# An antibody Fv against a charged helical site on an HPr domain

A protein surface that mixes acids and bases poses a problem of placement. A binder must replace the water it strips from each charged group with a suitable partner, while covering the nonpolar atoms in between. The target here, an HPr domain-containing protein from Bacillota, presented such a surface across its helices and neighbouring loops. All structures were computed, and every effect on binding was a judgement of a modelled interface, not a measurement.

Target sequence: MRERKIKMTPAEVQNFVNEASKCDFDIDISYNHYIVDAKSILGVMGLDFRSILTLQYAGHNDEFERYVSRLAIA

Starting Fv: VH: QVQLQESGAGLVKPSETLSLTCGVAGGSISGYHWSWIRQPPGKGLEWIGEIDDDGIKYYNPSLKSRVTISVDTSKSQFSLKLSSVTAADTAVYYCARAPYGRDSGLKMDYWGQGTLVTVSS VL: DIQMTQSPSILSASVGDRVTITCRASQSIFNWLAWYQQKPGKAPTLVIYDASKLASGVPSRFSGTESGTEFTLTISSLQPDDFATYYCQQTYGSPFTFGQGTKLEIK

Modelled complex:
């Protein structure tokens, strides 16, 4: 299980969902008590983009890992 | 001060494997991506690929079938292997450090001096 | 692949001139763009990152701006040390493509 801390702007949501949707495994994105499917555009649009978001997934996809590392909080 | 230095054979025969090592001095391997870029003589820059600090590898799709990038943290080195080379692979090869994430920006902030690799025909 | 179209290919200018170099992305890359300077026989060096942020040690006569998918590097008063080849690079989507380069030459 991999966990990544990220920030995302509303303008980045569509591309994030597109990249997540290329993965053949489930990806959860959350803040506080809200957990949504990272492949759901409506779900991701409902997140608080001022908060640090948490990604969780058990699979691996090179393009997704690289994309997410640009959103990562150091 | 972080310093990067490419090393390896400058002459490689066609169909063989190009192999380079980048030594990293004056800084940590951790917390960065480590990239390889090449420049054929008189031409522009081409990103080859990189490896992150978890060992995850990212390759240019045009080269993916022939490229391997690896890291040896105990030696503060990372490497490039490019198999089945042709004259088209003749280029100056650069290694570079790439910070990542929103806090550090997205850039290649330190480059090695470059090493010319010639593929003889 | 995201194509970066850089213009002009060659720019002739005199010391003291204001020069601009343009790079256009084939899709939105937000501000995920870097500019590099390369002198003959040397490695590239970072000038601008995140489209507009000046890299450490780079003179303030360099600046970067963006408008949509068009990115501009400006040198406000050209100095002898600035004659070089300049490359943009998008850092949004793999593979991280470079523009073809702009050679800035003495007029």
């Amino acid at each position: 299980m991999r966990e990544r801390k990220i920030k995302m702007t509303p303008a980045e949501v569509q591309n994030f969902v597109n990249e997540a949707s290329k993965c053949d495994f489930d990806i959860d994105i959350s803040y506080n008590h809200y957990i949504v499917d990272a492949k759901s555009i409506l779900g991701v649009m409902g997140l608080d983009f001022r908060s640090i978001l948490t990604l969780q997934y058990a699979g691996h996809n090179d393009e997704f890992e690289r994309y997410v590392s640009r959103l990562a909080i150091a | 001060q972080v310093q990067l230095q490419e090393s390896g054979a400058g002459l490689v025969k066609p169909s063989e494997t190009l192999s380079l090592t980048c030594g990293v001095a004056g800084g940590s391997i951790s917390g960065y991506h480590w990239s390889w870029i090449r420049q054929p003589p008189g031409k522009g820059l081409e990103w080859i690929g990189e490896i992150d600090d978890d060992g995850i590898k990212y390759y240019n799709p045009s080269l993916k079938s022939r490229v391997t990038i690896s890291v040896d943290t105990s030696k503060s080195q990372f490497s490039l292997k490019l198999s089945s080379v042709t004259a088209a692979d003749t280029a100056v090869y650069y290694c570079a450090r790439a910070p990542y994430g929103r806090d550090s920006g997205l850039k290649m902030d330190y480059w090695g001096q470059g090493t010319l690799v010639t593929v003889s025909s | 692949d995201i194509q970066m179209t850089q213009s002009p290919s060659i720019l002739s200018a005199s010391v003291g001139d204001r020069v601009t170099i343009t790079c256009r992305a084939s899709q939105s890359i937000f501000n995920w763009l870097a500019w590099y300077q390369q002198k003959p026989g040397k490695a590239p060096t970072l000038v601008i990152y995140d489209a507009s942020k000046l890299a450490s040690g780079v003179p303030s006569r360099f600046s970067g701006t963006e408008s949509g998918t068009e990115f501009t590097l400006t040198i406000s008063s050209l100095q002898p040390d600035d004659f070089a080849t300049y490359y943009c690079q998008q850092t949004y989507g793999s593979p991280f493509t470079f523009g073809q380069g702009t050679k800035l030459e003495i007029k």

Residues are numbered sequentially along each chain, and those of the antibody are marked heavy or light. At the start, the second heavy-chain binding loop lay against target D62, E65 and R66, and the third ran along target S69 to A72. The light chain met target N15, R66, Y67, R70 and L71. Each design was built from, and compared with, the best so far, called the working design.

## Heavy D54Y + light T91Y

Heavy D54 formed a salt bridge with target R2, while light T91 had no lasting contact with the target. The bottom line on placing tyrosine at both was poorer predicted binding. The complex could not be modelled reliably, so the new contacts were unknown. Either the lost charge or the added bulk may have been responsible.

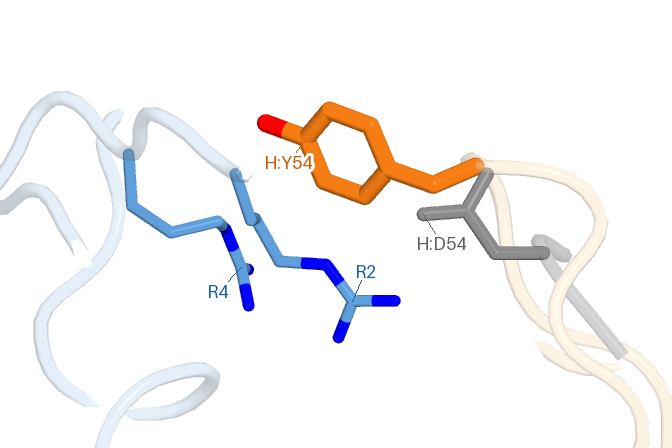
Heavy D54Y near target R2 and R4, with the old side chain in gray, the new one in orange and target residues in blue. Each close-up shows one of several predicted models, with close polar atoms joined by dashes; the text follows the consensus of the predictions, so the two can differ.

## Heavy K57T + heavy G101E

Heavy K57 only grazed target D62, and heavy G101 shared a backbone hydrogen bond with target S69. With these edits, predicted binding went down, and no dependable arrangement of the partners emerged. Glycine permits close approaches and backbone angles that other residues resist, so glutamate may have disturbed the pairing, although its effect was not isolated.

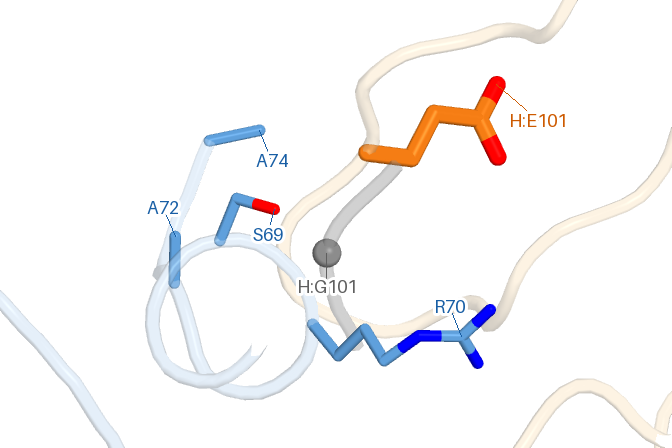
Heavy G101E, overlaid on the working design's pose, beside target S69, R70, A72 and A74.

## Heavy G101W + light Y92D

This design put tryptophan at the glycine paired with target S69. It also replaced light Y92, which hydrogen-bonded to target N15 and rested against N15 and Y67. With both edits made, binding was expected to be poorer. The binding geometry was uncertain. Plausibly the indole crowded the backbone pairing, or the short aspartate left bare a surface that the tyrosine had covered.

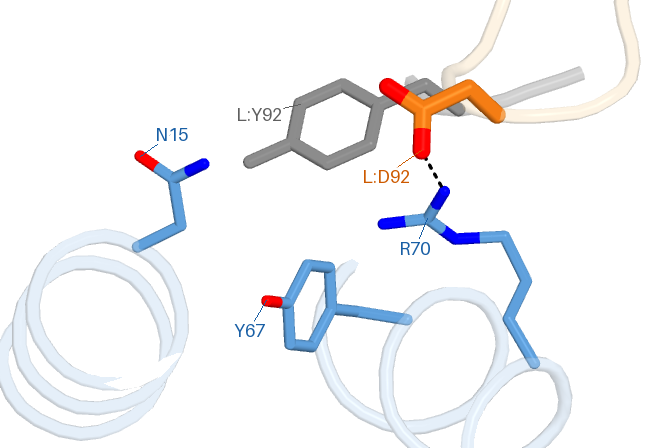
Light Y92D with target N15, Y67 and R70.

## Heavy D54Q + heavy R102L

Heavy D54 paired with target R2. Heavy R102 formed a salt bridge with target E12, lay against K7 and L71, and hydrogen-bonded to the backbone of K7 and A72. The variant's predicted affinity was lower than the working design's. No trustworthy structure resulted, but both edits removed a charged partner, and leucine could supply none of arginine's side-chain hydrogen bonds.

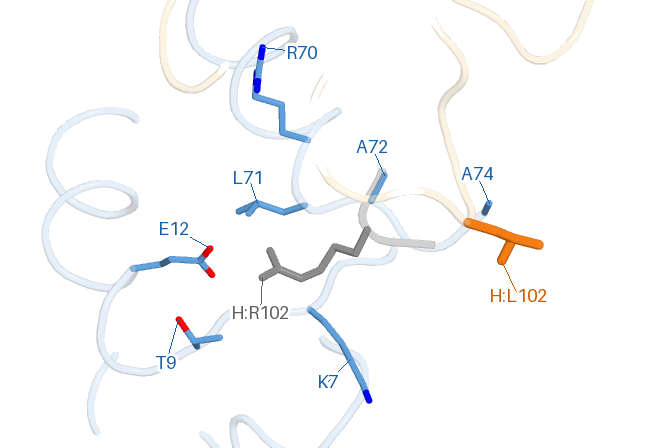
Heavy R102L, superimposed on the working design's pose, among target K7, E12, L71 and A72.

## Heavy H33F

Heavy H33 lay just within reach of target R66 and S69. Given phenylalanine there, the Fv was predicted to bind worse. The new ring could not be placed with confidence. Histidine's ring nitrogens may have been useful in these polar surroundings, but its faint contacts did not explain the loss.

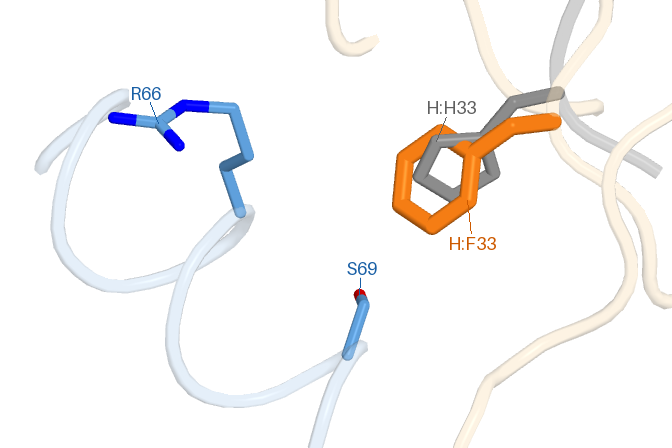
Heavy H33F beside target R66 and S69.

## Heavy E50D + heavy D103Y

Heavy E50 lay against target R66 and formed a salt bridge with it, whereas heavy D103 had no regular partner on the target. Computed against the working design, the pair of edits was negative for binding, and the model settled on no clear complex. Aspartate kept the charge but was one methylene shorter, perhaps too short for the bridge. The new tyrosine could also have interfered.

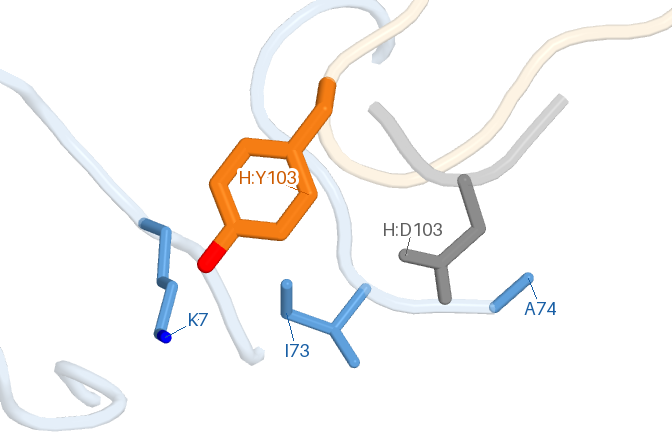
Heavy D103Y, overlaid on the working design's pose, near target K7, I73 and A74.

## Heavy R102I + heavy D103T

Two β-branched residues replaced heavy R102, which engaged target K7, E12, L71 and A72, and its unengaged neighbour heavy D103. The computed verdict was poorer binding. New contacts could not be assigned. Loss of the arginine's polar bonds was a likely cause, though branching near the backbone may also have reshaped the loop. The starting Fv remained the working design.

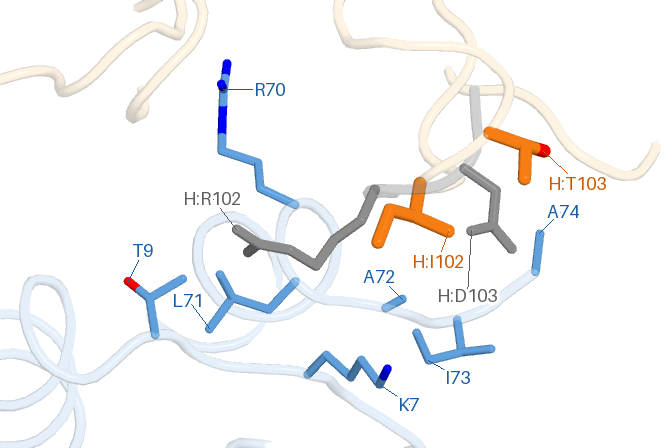
Heavy R102I + heavy D103T, laid onto the working design's pose, with target K7, T9 and R70 to A74.

## Heavy D103E + heavy L106E

Heavy D103 made no consistent contact, and heavy L106 leaned on target R70. With glutamate at both positions, predicted binding went up.

Heavy E106 still lay against target R70 and added a salt bridge to R66, while heavy E103 merely brushed target I73. Heavy H33 now packed against target R66, and heavy Y58 lost touch with target E65. The contacts suggested that glutamate suited heavy position 106 by offering methylenes to one arginine and a carboxylate to another, but neither edit was tested alone. Both entered the working design.

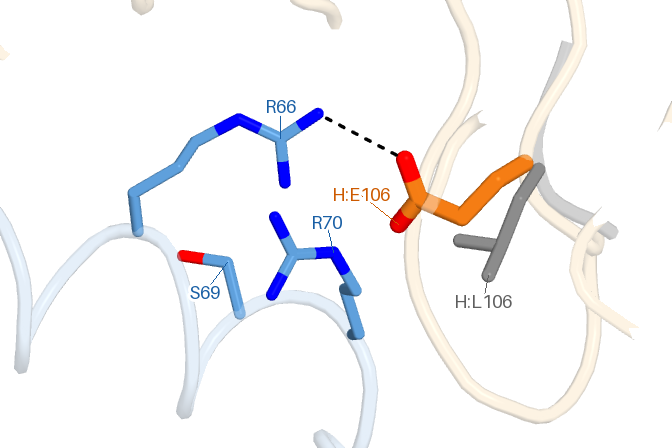
Heavy L106E with target R66, S69 and R70.

## Light S94I

Light S94 had no persistent contact with the target. With isoleucine in its place, binding was expected to be better.

Light I94 rested against target R66. Heavy I56 and heavy Y58 made contact with target E65, and the framework residue heavy K64 gained a salt bridge to target D62. Arginine has a hydrocarbon stem as well as a charged tip, and the larger nonpolar side chain probably helped enclose it, perhaps settling the heavy chain too. The edit was carried forward.

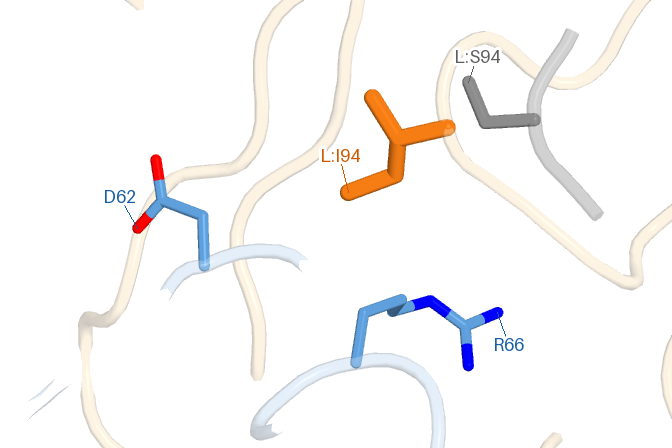
Light S94I near target D62 and R66.

## Heavy G105Y + light Y92Q

Heavy G105 skimmed target R70. Light Y92 by now hydrogen-bonded to target N15 and E19 while covering N15 and Y67. The variant's modelled affinity was far lower than the working design's, and its position on the target was unresolved. Glutamine could form hydrogen bonds but lacked a broad aromatic face, and tyrosine may not have fitted where glycine had been.

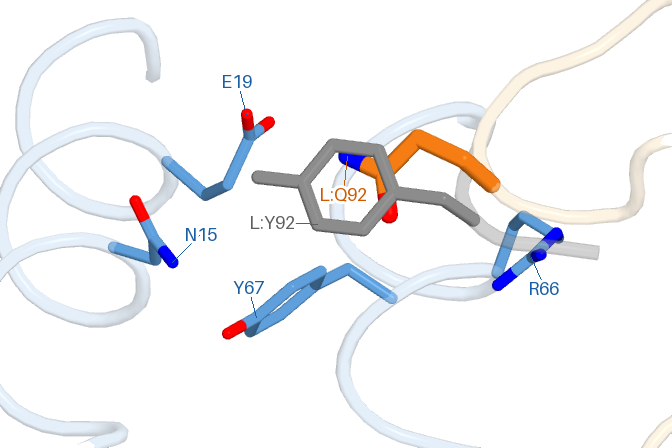
Light Y92Q among target N15, E19, R66 and Y67.

## Heavy G101E + light I94Y

Heavy G101 held its backbone bond to target S69, and light I94 flanked target R66. Given these edits, the Fv was predicted to bind far worse, with no reliable complex to inspect. Every design replacing this glycine had fared badly, which suggested little room there. Each carried a second edit, however, and here tyrosine may have crowded target R66.

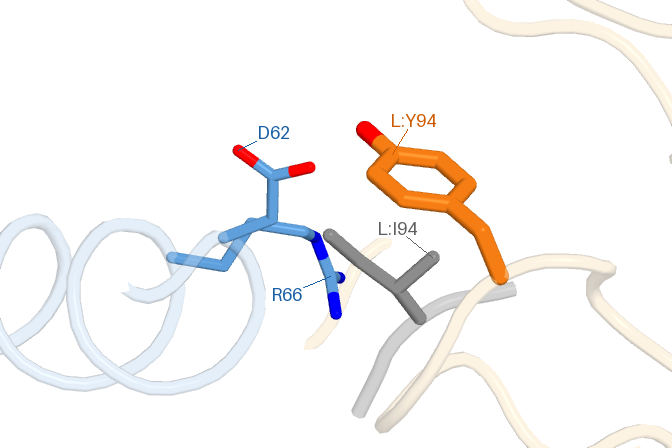
Light I94Y beside target D62 and R66.

## Heavy R102K + light D50G

Heavy R102 bridged to target E12, lay along K7, L71 and I73, and bonded to the backbone of K7, R70 and A72. Light D50, in the second light-chain loop, now formed a salt bridge with target R70. The computed comparison was strongly negative for binding, and the new contacts were indeterminate. Lysine preserved the charge without arginine's flat array of hydrogen-bond donors, and glycine deprived target R70 of a counterion. Either could have been costly.

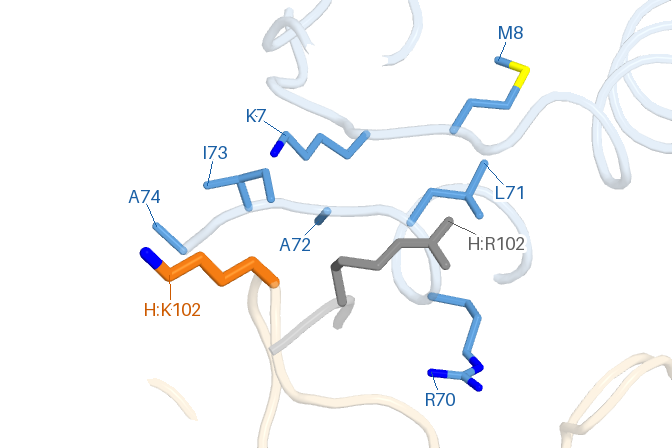
Heavy R102K, superimposed on the working design's pose, with target K7, M8 and R70 to A74.

## Heavy H33F in a changed setting

In the current working design, heavy H33 packed against target R66, which it had originally only grazed. The bottom line on phenylalanine here was poorer predicted binding.

Heavy F33 contacted target R66 and S69, but heavy D54 lost its bridge to target R2, and heavy I56 parted from target E65. The ring may have gained local contact at the price of shifting the neighbouring loop. The working design was unchanged.

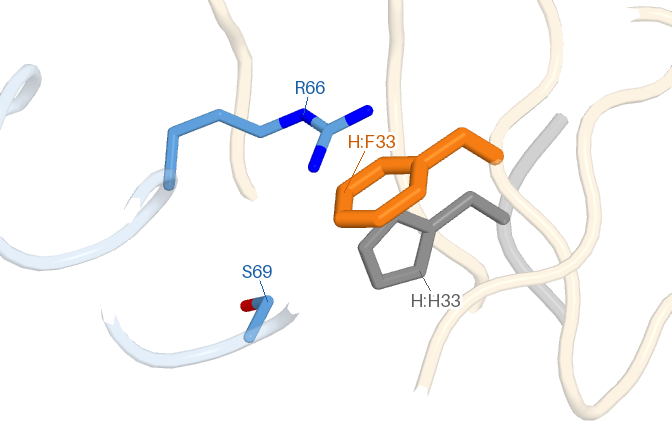
Heavy H33F with target R66 and S69.

## Heavy R102E + light W32Y

This design reversed the charge of heavy R102, the partner of target E12, and shrank the ring of light W32, which covered target Y67 and R70. Predicted binding fell steeply, and the model offered no credible docking. A glutamate would probably have repelled target E12, while tyrosine may have covered less surface than the indole.

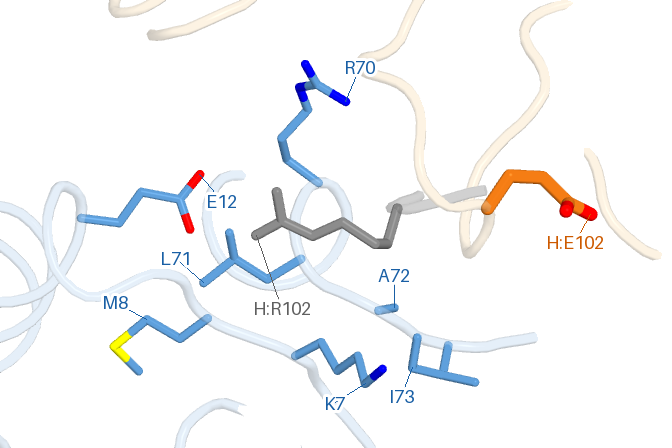
Heavy R102E, overlaid on the working design's pose, near target K7, E12, R70, L71 and A72.

## Heavy E50K + light Y92D

Heavy E50 paired with target R66, and light Y92 engaged target N15, E19 and Y67. With both replaced, binding was expected to be much poorer. Without a well-defined complex, the cause could only be inferred. Each edit risked bringing like charges together, the lysine near target R66 and the aspartate near target E19.

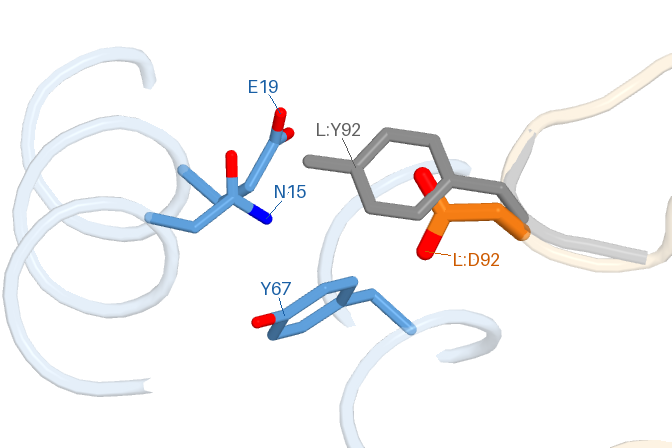
Light Y92D, laid onto the working design's pose, beside target N15, E19 and Y67.

## Heavy H33F + light F30L

Heavy H33 lay against target R66, and light F30, in the first light-chain loop, against target N15. This variant's predicted affinity was higher than the working design's.

Light L30 reached both target E12 and N15, light S28 gained a hydrogen bond to target N15, and light Y92 added packing against target E19. Heavy F33 stayed on target R66, while the contacts of heavy D54 with target R2 and heavy I56 with target E65 were again lost. Because heavy H33F alone had been unfavourable in the same background, the gain pointed to light F30L, whose smaller side chain may have let the light chain sit closer to the helix. Whether it needed heavy F33 was untested. Both edits were kept.

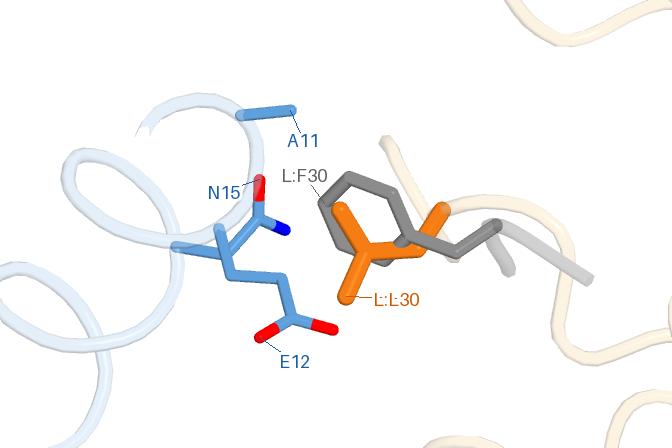
Light F30L with target A11, E12 and N15.

## The resulting Fv

The best design overall carried heavy H33F + heavy D103E + heavy L106E + light F30L + light S94I. It was predicted to bind far better than the starting Fv, and its interface was modelled with confidence.

Final Fv: VH: QVQLQESGAGLVKPSETLSLTCGVAGGSISGYFWSWIRQPPGKGLEWIGEIDDDGIKYYNPSLKSRVTISVDTSKSQFSLKLSSVTAADTAVYYCARAPYGRESGEKMDYWGQGTLVTVSS VL: DIQMTQSPSILSASVGDRVTITCRASQSILNWLAWYQQKPGKAPTLVIYDASKLASGVPSRFSGTESGTEFTLTISSLQPDDFATYYCQQTYGIPFTFGQGTKLEIK

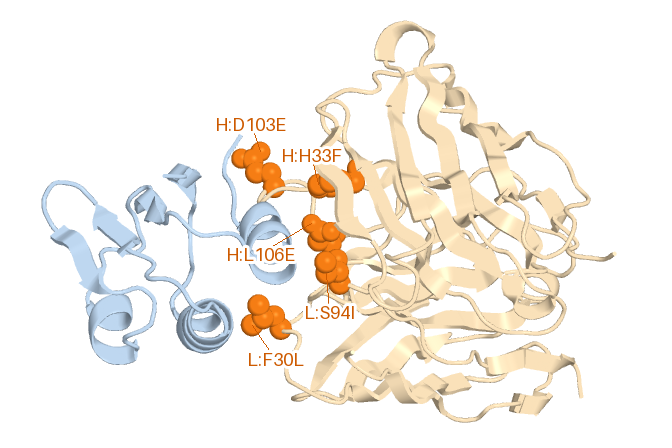
The whole final complex, with the target in pale blue, the Fv in pale orange and side chains that differ from the start as orange spheres.

## What the site asked of a binder

The predictions favoured surrounding the target's two central arginines with both acids and nonpolar surface. Target R66 took carboxylates from heavy E50 and E106, with packing from heavy F33 and Y58 and light I94 and F96. Target R70 paired with light D50 and lay against light W32 and heavy E106. Nearby, heavy K64 supplied a positive charge for target D62.

Along target S69 to A72, the preference was for backbone pairing, with glycine at heavy 101 and, at heavy 102, an arginine that also reached target E12. Around target N15, the models favoured tyrosine at light 92, which offered both a ring and a hydroxyl, and leucine over phenylalanine at light 30.

The predictions argued against adding a side chain at heavy 101, replacing heavy R102 even with lysine, shortening or reversing the acid at heavy 50, and removing the ring at light 92. These cautions came from paired edits, so the blame at any one position remained an inference. Phenylalanine at heavy 33 was disfavoured on its own and was retained only alongside leucine at light 30.